# An antibody interface on a BrnT family toxin

The surface covered by this antibody Fv on its target, a BrnT family toxin, ran from a lysine-bearing helix, across a short loop, to a hydrophobic patch edged by another lysine. All structures and binding effects described here were computed, and would need experiments to confirm them.

Target sequence: MKAAFDLILDDGSGVLPFEWDTNKDLENQKKHGISFEDAAEIFQNETLTAEDESSVGELREVSIGRLGPDGNAPLILCVVHTDRGGAYRLISARKATSHERSNFDVYFKKTYH

Starting antibody: VH: QVQLQESGPGLVKPSETLSLTCTVSGFSINDVSWHWVRQAPGKGLEWLGVIWPDRTTAYNTPFTSRLTISVDTSKNQFSLKLSSVTAADTAVYYCARLEGSYRMHWGQGTLVTVSS VL: EIVLTQSPDFQSVTPKEKVTITCRASQSDDIWLHWYQQKPDQSPKLLIKHDSILVSGIPSRFSGSGSGTDFTLTINSLEAEDAATYYCQQNYDQRFTFGQGTKLEIK

The two are predicted to dock like this:
């Protein structure tokens, strides 16, 4: 069964449409302890997005992004998604690994001296 | 407005089965996970188990042989059965709905006393 | 089997002091730690979600920190109404567990 969710952007710039299979969301909650609705909040912020070449048939993207407020040790999530008619179709969500977090920090914290 | 109300006998004899029902109003029980948590007098919170929308269950390890959580969709209720009770099972029992995988919405709690 | 161990079990505290409560998880995998406050004869109330995110409506004197196996709840300037029992809680791989609790009382 498909769920739909519109993320209203805090900066007033618009709305991001999301969707997901409710069984996948349930599996994610069981395994990773986070819902797709909560994970969608990373798209309030900048994300590091790359194609997931391991998927068959359907192009998947992996987005690494911050959940919640910025700070010394912000929460960083890893969200797998694909495009469905202009909507983000969410497939999985979890905490980023330390390696993924390191790549995120390097990419967005360019040299400032 | 979503409300959760625990109901059942307040007194249960040792060796019998403790049976509680959580009645849900203002919300359908089919789309979220439902939990039972208890708290013995003067003690901490103890998670008992969960039933997911797909009707799978997970129980806290000490209770796997004695605990059953089930759903009655026609009555918008879910229930707890805990077999072979002892005085150690005396507690306030809470039913709860999990929102967003982090926020439990708790019932009022009901005290169940196990005594002869 | 993730066990959460809180420290201390009990603390008597003076108003305006900084209070620190710790929670250690037996495993460091992909867990999310949440903090609850429970006052006498009340249901628990969520303070901190997902390790460190303050829940809307909770006073900013509360904060959460930590990662891996070591987590901390901090109350930066204790108020009288903060006298309560505090629980850490995690949910990973279908298991929901609570720490044993930390009771705070006002001196």

Residues were numbered sequentially along each chain, not by an antibody scheme; heavy and light denote the antibody's chains. Each mutant was made from the running best, initially the starting antibody, and compared with it.

## The helix face and the neighbouring patch

The first mutant combined heavy p.Trp52Gln in CDR-H2 with light p.Gln94Trp in CDR-L3. Heavy Trp52 had rested against target Leu26, Gln29 and Lys30, while light Gln94 had lain beside that lysine and shared a backbone hydrogen bond with it. The pair was predicted to be severely damaging and was dropped. No reliable bound structure emerged. Losing a broad ring against the helix was one plausible cause, and crowding by the new tryptophan another.

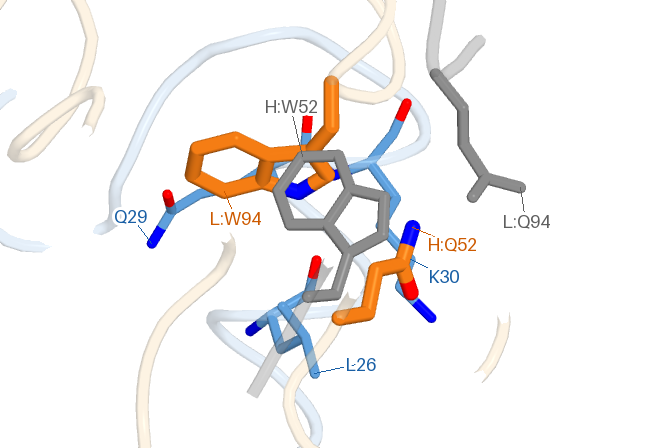
Heavy p.Trp52Gln and light p.Gln94Trp are laid onto the earlier pose, with old side chains gray, new ones orange, and target Leu26, Gln29 and Lys30 blue. Each close-up shows one of several predicted models, with close polar atoms joined by dashes; some don't hold up in repeat predictions, and the text doesn't count them.

Heavy p.Pro53Trp and light p.Tyr92Trp replaced a proline contacting target Leu26 and a tyrosine grazing target Lys30 and Lys31. They were predicted to be tolerated, without benefit, and were not kept. Heavy Trp53 additionally reached target Glu27, but light Asp93 lost its backbone bond to target Lys31, so gains and losses may have cancelled.

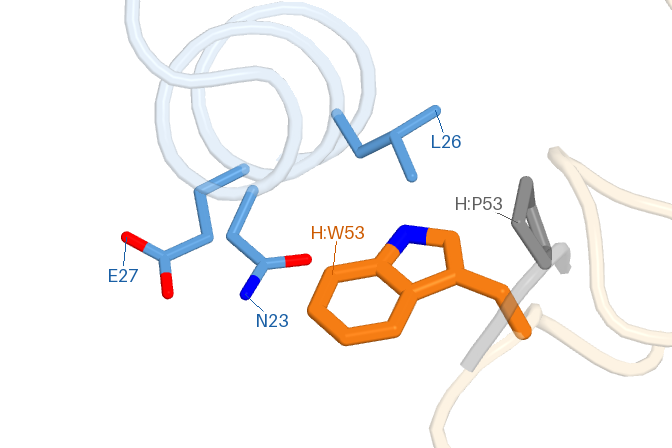
Heavy p.Pro53Trp is shown with target Asn23, Leu26 and Glu27.

Next, heavy p.Trp52Asp altered the ring on the helix, and light p.Trp32Glu altered CDR-L1. Light Trp32 had hydrogen-bonded to the backbone of target His32 and covered target Gly33, Ile34, Leu75, Leu77 and Lys95. This combination was predicted to diminish binding greatly and was discarded. The complex could not be modelled with confidence. Despite the nearby lysines, acids were probably poor substitutes for large nonpolar surfaces.

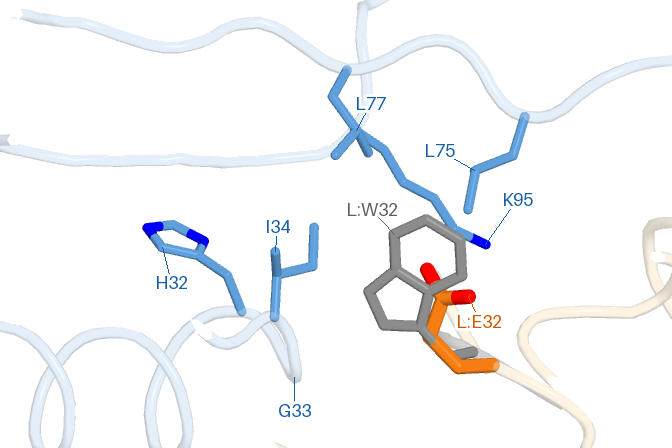
Light p.Trp32Glu is shown among target His32, Gly33, Ile34, Leu75, Leu77 and Lys95.

Light p.Trp32Phe put a smaller ring on the same patch, while heavy p.Gly100Phe replaced a CDR-H3 glycine that had only brushed target Asp38. Together they were predicted to boost binding greatly, and this mutant became the running best. Light Phe32 gave up the hydrogen bond but kept the hydrophobic contacts, heavy Phe100 met target Glu37, and light His50 settled against target Ile34 and Asp38. A better fit, added surface or both could have explained the gain.

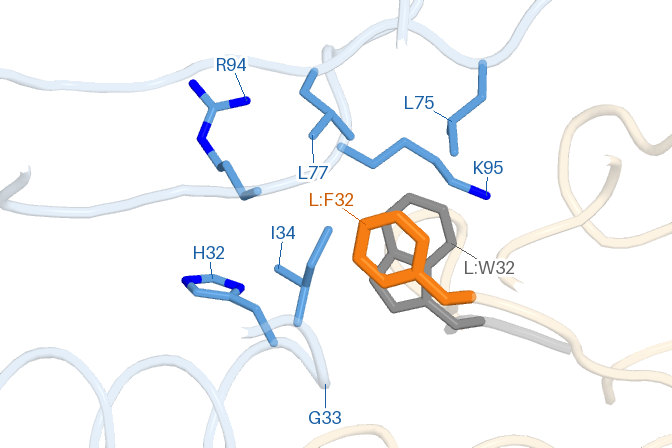
Light p.Trp32Phe appears with target His32, Gly33, Ile34, Leu75, Leu77 and Lys95.

## Polar contacts and their nonpolar neighbours

Heavy p.Asp54Glu came with light p.His50Met in CDR-L2. The aspartate had touched target Leu26 and formed a salt bridge with target Lys30; the histidine had contacted target Ile34 and Asp38. Predicted binding was essentially unchanged, and the running best stood. Heavy Glu54 preserved the bridge, and light Met50 kept the histidine's partners while adding target Leu67, so the essential chemistry apparently survived.

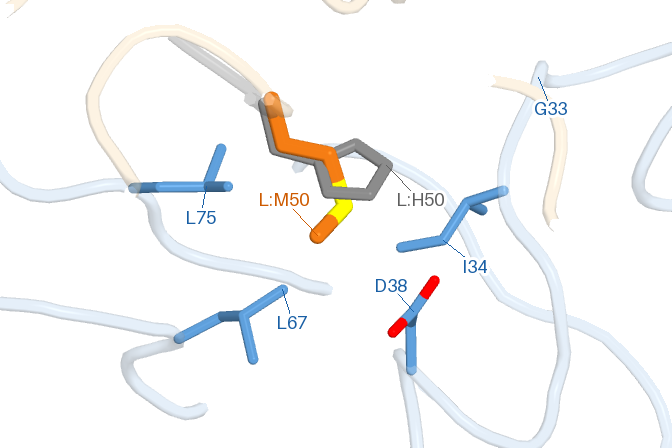
Light p.His50Met is shown with target Gly33, Ile34, Asp38, Leu67 and Leu75.

Light p.Ile31Asp changed a residue whose backbone had hydrogen-bonded to target Lys95, and light p.Ile53Val shortened one lying against target Leu67 and Gly68. The mutant was set aside, as the pair was predicted to be strongly damaging. Without a trustworthy bound model, contacts offered no explanation, although another acid in the already acidic CDR-L1 might have disturbed the loop.

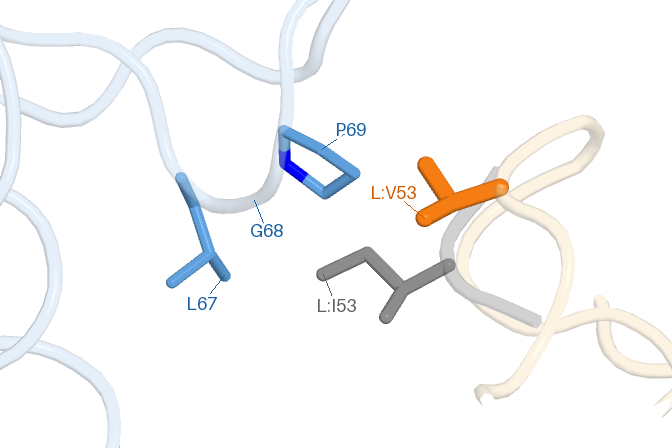
Light p.Ile53Val appears beside target Leu67, Gly68 and Pro69.

Heavy p.Trp52Gln returned, now with heavy p.Thr56Gln. The tryptophan had spanned target Leu26, Gln29 and Lys30, and the threonine had hydrogen-bonded to that lysine. These mutations were predicted to diminish binding sharply and were not retained. Heavy Gln52 reached only the lysine, and heavy Gln56 skimmed it without bonding. The helix seemed to favor broad coverage together with well-placed polar partners.

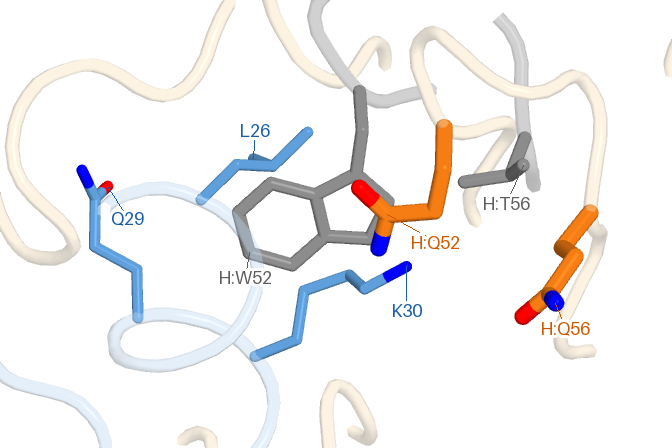
Heavy p.Trp52Gln and p.Thr56Gln are shown with target Leu26, Gln29 and Lys30.

Light p.Phe32Leu removed the ring from the hydrophobic patch, and light p.Asp93Thr changed a residue bonded backbone to backbone with target Lys30 and Lys31. The effect was predicted to be highly damaging, leaving the running best in place. Light Thr93 kept those bonds, whereas light Leu32 lost target His32, Leu77 and Lys95. Hydrophobicity without a ring's reach was probably insufficient, though the lost charge could also have mattered.

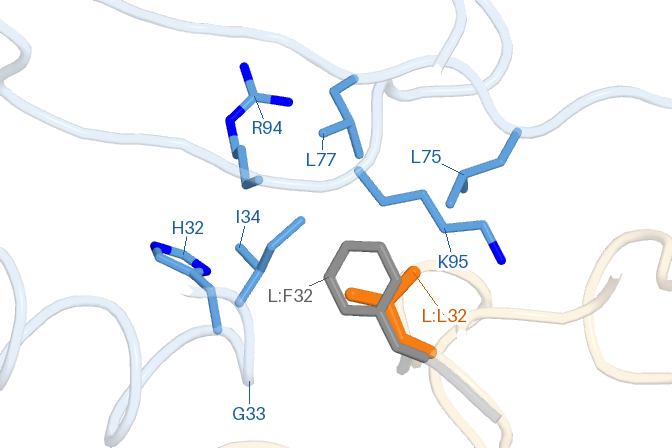
Light p.Phe32Leu appears among target His32, Ile34, Leu75, Leu77 and Lys95.

## The rim and the lysines

Heavy p.Pro53Arg and light p.Ser52Ala lay at separate edges of the site, where the proline had contacted target Leu26 and the serine had lightly touched target Pro69 and Leu75. The pair was predicted to be advantageous and entered the running best. Heavy Arg53 kept the leucine contact and hydrogen-bonded to the backbone of target Thr22, while light Ala52 rested on target Pro69. Either addition might have helped.

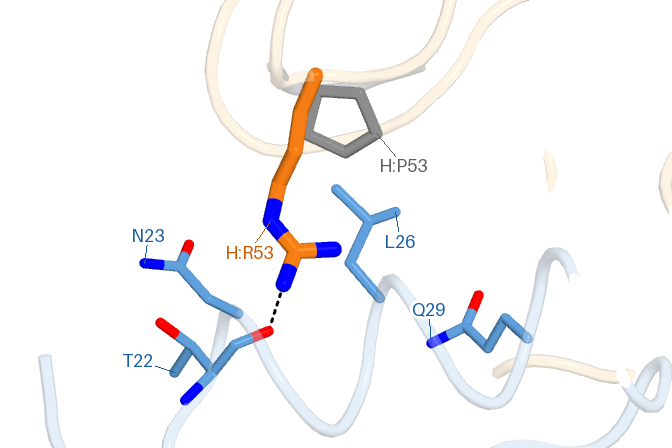
Heavy p.Pro53Arg is shown with target Thr22, Asn23, Leu26 and Gln29.

Heavy p.Asp54Tyr and light p.Asp93Glu both changed partners of target Lys30, which heavy Asp54 had held by a salt bridge and light Asp93 through its backbone. They were predicted to diminish binding steeply and were rejected. No dependable arrangement of the complex was found. Loss of the bridge was a reasonable suspect, since glutamate had been tolerated at heavy position 54, but the light mutation could not be excluded.

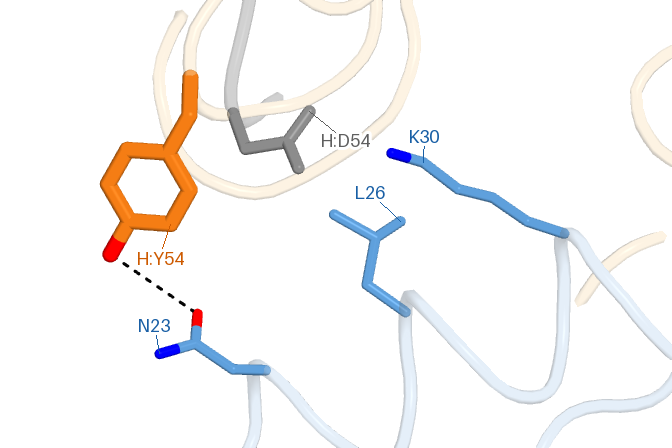
Heavy p.Asp54Tyr appears with target Asn23, Leu26 and Lys30.

Light p.Asp93Glu was then paired with heavy p.Trp52Glu. The aspartate's backbone had bonded to target Lys30 and Lys31, and the tryptophan had covered target Leu26 and Lys30. This too was predicted to be severely damaging, and neither mutation was kept. The binding geometry was uncertain, but the result fitted a need for the ring, a cost of light Glu93, or both.

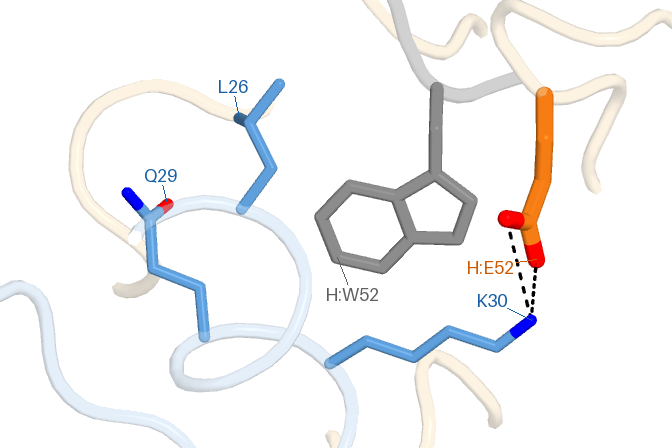
Heavy p.Trp52Glu is shown beside target Leu26, Gln29 and Lys30.

Light p.Ile31Glu and p.Phe32Gln changed neighbours that had supplied, respectively, a backbone bond to target Lys95 and cover for target Ile34, Leu75 and Leu77. Binding was predicted to be greatly diminished, so the running best remained. The mutant could not be placed reliably; polar side chains presumably served the hydrophobic patch poorly.

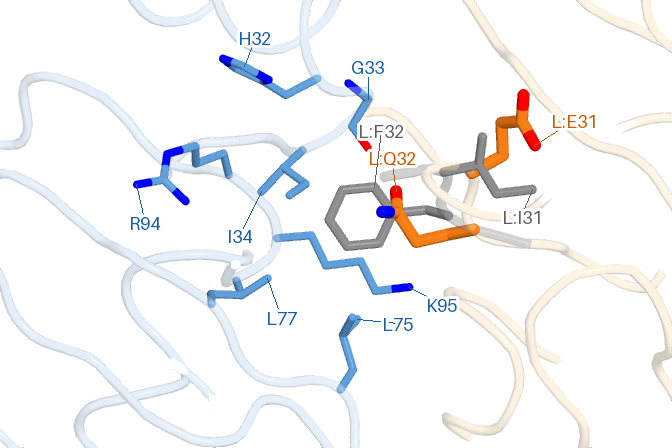
Light p.Ile31Glu and p.Phe32Gln appear with target Ile34, Leu75, Leu77, Arg94 and Lys95.

Heavy p.Arg53Ser removed the arginine contacting target Thr22 and Leu26, and light p.Ala52Ser replaced the alanine on target Pro69. The exchange was predicted to be tolerated but was not adopted. Heavy Ser53 scarcely reached the leucine, while light Ser52 maintained the proline contact. The arginine's hydrogen bond therefore looked dispensable. Removing heavy Pro53 may have contributed to the earlier gain, although the mutant with tryptophan there had shown none.

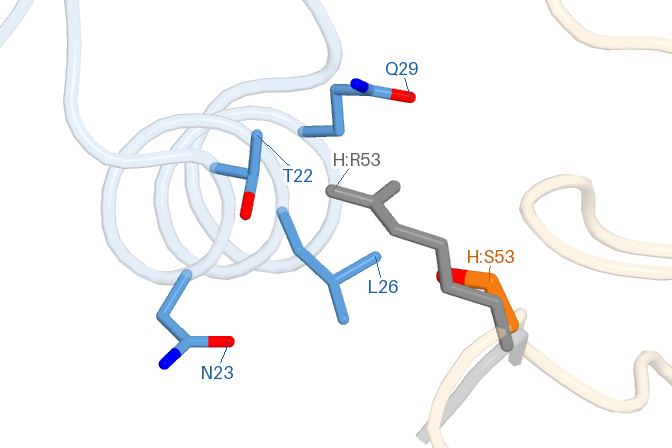
Heavy p.Arg53Ser is shown with target Thr22, Asn23, Leu26 and Gln29.

## The central loop and its flanks

Heavy p.Ser101Ile enlarged a CDR-H3 residue in glancing contact with target Ser35 and Asp38, while light p.Gln94Leu replaced the glutamine lying along target Lys30 and bonded to its backbone. Predicted to be very damaging, the pair was discarded. No credible complex was available to show why, though either branched, nonpolar side chain might have suited its polar surroundings badly.

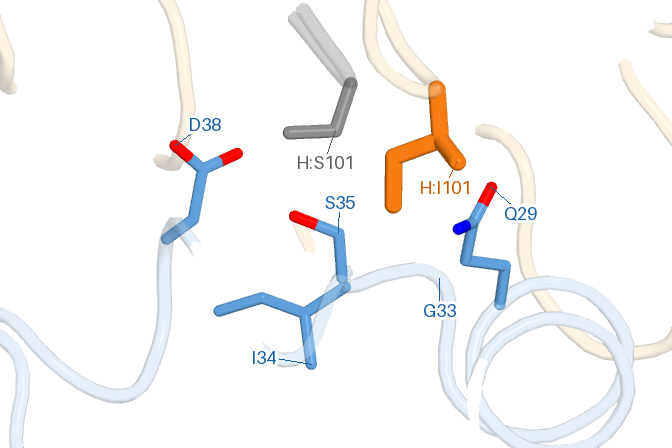
Heavy p.Ser101Ile appears with target Gln29, Gly33, Ile34, Ser35 and Asp38.

Heavy p.Arg53Pro and light p.Phe32Trp restored starting residues where arginine had contacted target Thr22 and Leu26 and phenylalanine had covered the hydrophobic patch. The reversion was predicted to diminish binding greatly and was not carried forward. Light Trp32 regained its bond to target His32, but the bond to target Thr22 disappeared, and light Ala52 left target Pro69. Because losing the arginine had been tolerated before, the larger ring, the rigid proline or both were likely responsible.

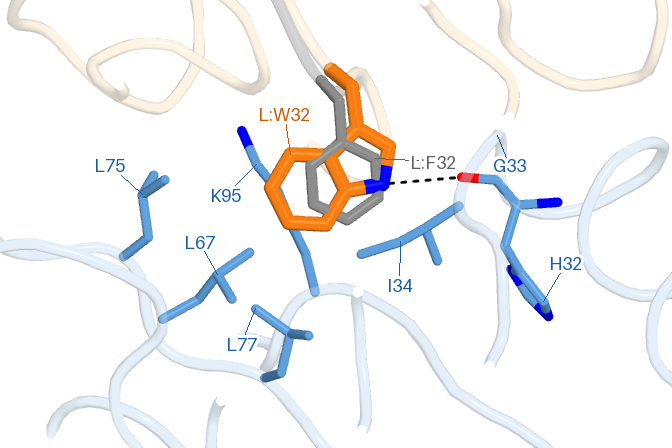
Light p.Phe32Trp is shown among target His32, Ile34, Leu67, Leu75, Leu77 and Lys95.

Heavy p.Trp52Val shrank the side chain over target Leu26 and Lys30, and light p.Asp51Trp replaced the salt-bridge partner of target Lys95. This mutant was predicted to be strongly damaging to binding and was dropped. Its bound position remained unresolved. Reduced helix coverage, a missing charge pair and added bulk were all possible causes.

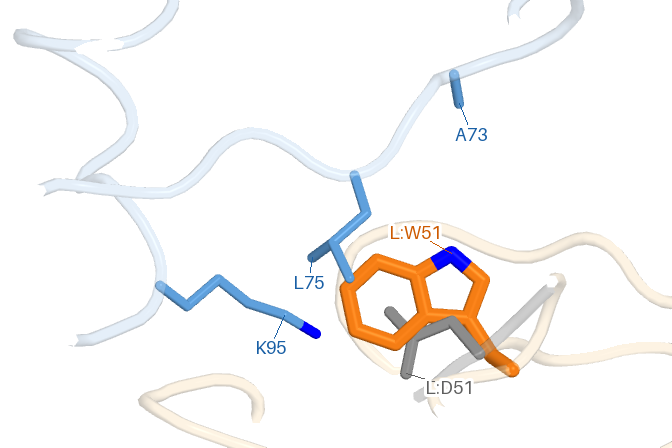
Light p.Asp51Trp is laid onto the earlier pose near target Ala73, Leu75 and Lys95.

Heavy p.Leu98Phe changed a CDR-H3 residue with no persistent target contact, and light p.Tyr92Phe removed the hydroxyl from a ring grazing target Lys30, Lys31 and His32. They were predicted to boost binding, and both joined the running best. Neither phenylalanine made new target contacts, although heavy Ser101 now met target Glu37. Direct contacts explained little; an effect on loop support was conceivable.

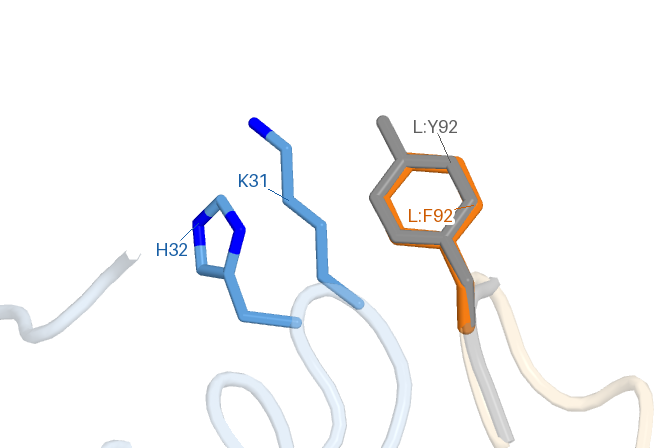
Light p.Tyr92Phe appears beside target Lys31 and His32.

Heavy p.Arg53Leu was combined with light p.Asn91Tyr in CDR-L3. The arginine had contacted target Thr22 and Leu26, and the asparagine had hydrogen-bonded to the backbone of target Gly33. The pair was predicted to be severely damaging and was not kept. Heavy Leu53 retained only target Leu26. Light Tyr91 bonded instead to the backbone of target Lys30, while light Asp93 lost its backbone bonds to target Lys30 and Lys31, suggesting that the bulky ring had displaced CDR-L3.

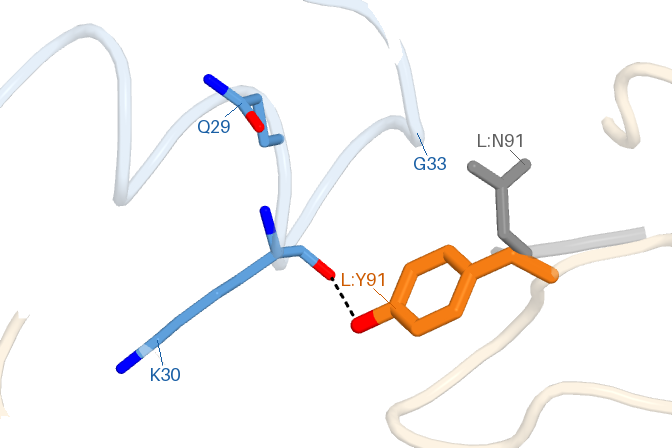
Light p.Asn91Tyr is shown with target Gln29, Lys30 and Gly33.

## What the target surface favored

The best design overall carried heavy p.Pro53Arg, p.Leu98Phe and p.Gly100Phe with light p.Trp32Phe, p.Ser52Ala and p.Tyr92Phe. Together these were predicted to boost binding greatly over the starting antibody.

Final antibody: VH: QVQLQESGPGLVKPSETLSLTCTVSGFSINDVSWHWVRQAPGKGLEWLGVIWRDRTTAYNTPFTSRLTISVDTSKNQFSLKLSSVTAADTAVYYCARFEFSYRMHWGQGTLVTVSS VL: EIVLTQSPDFQSVTPKEKVTITCRASQSDDIFLHWYQQKPDQSPKLLIKHDAILVSGIPSRFSGSGSGTDFTLTINSLEAEDAATYYCQQNFDQRFTFGQGTKLEIK

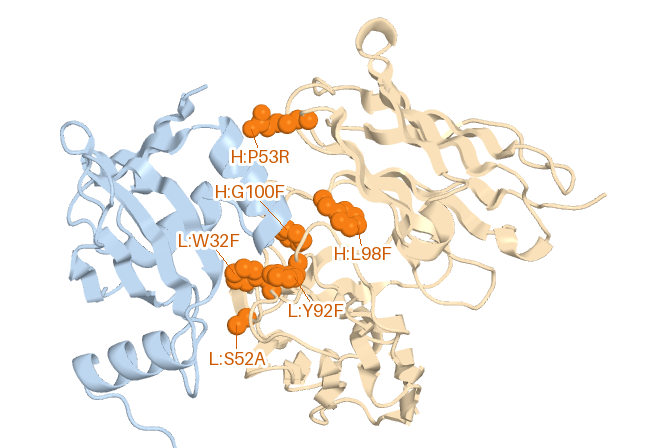
The whole final complex is shown with the target pale blue, the antibody pale orange, and side chains differing from the start as orange spheres.

The predictions favored aromatic anchors on both sides of the site: tryptophan at heavy position 52 against target Leu26 and Lys30, and phenylalanine at light position 32 over target Ile34, Leu75 and Leu77. Each had an acid nearby, with aspartate or glutamate at heavy position 54 pairing with target Lys30, and light Asp51 pairing with target Lys95. Heavy Thr56 added a hydrogen bond to target Lys30, while light Ile31, Asn91, Asp93 and Gln94 supplied bonds involving backbone atoms, which probably depended on loop shape.

Heavy position 53 and light positions 50, 52 and 92 allowed more variety, and phenylalanines at heavy positions 98 and 100 accompanied predicted gains. Since mutations came in pairs, individual preferences remained inferences. On that evidence, the predictions favored avoiding small or polar replacements for the anchors, loss of the acids facing the lysines, acids at light position 31, and extra bulk where CDR-L3 bonded to the target's backbone.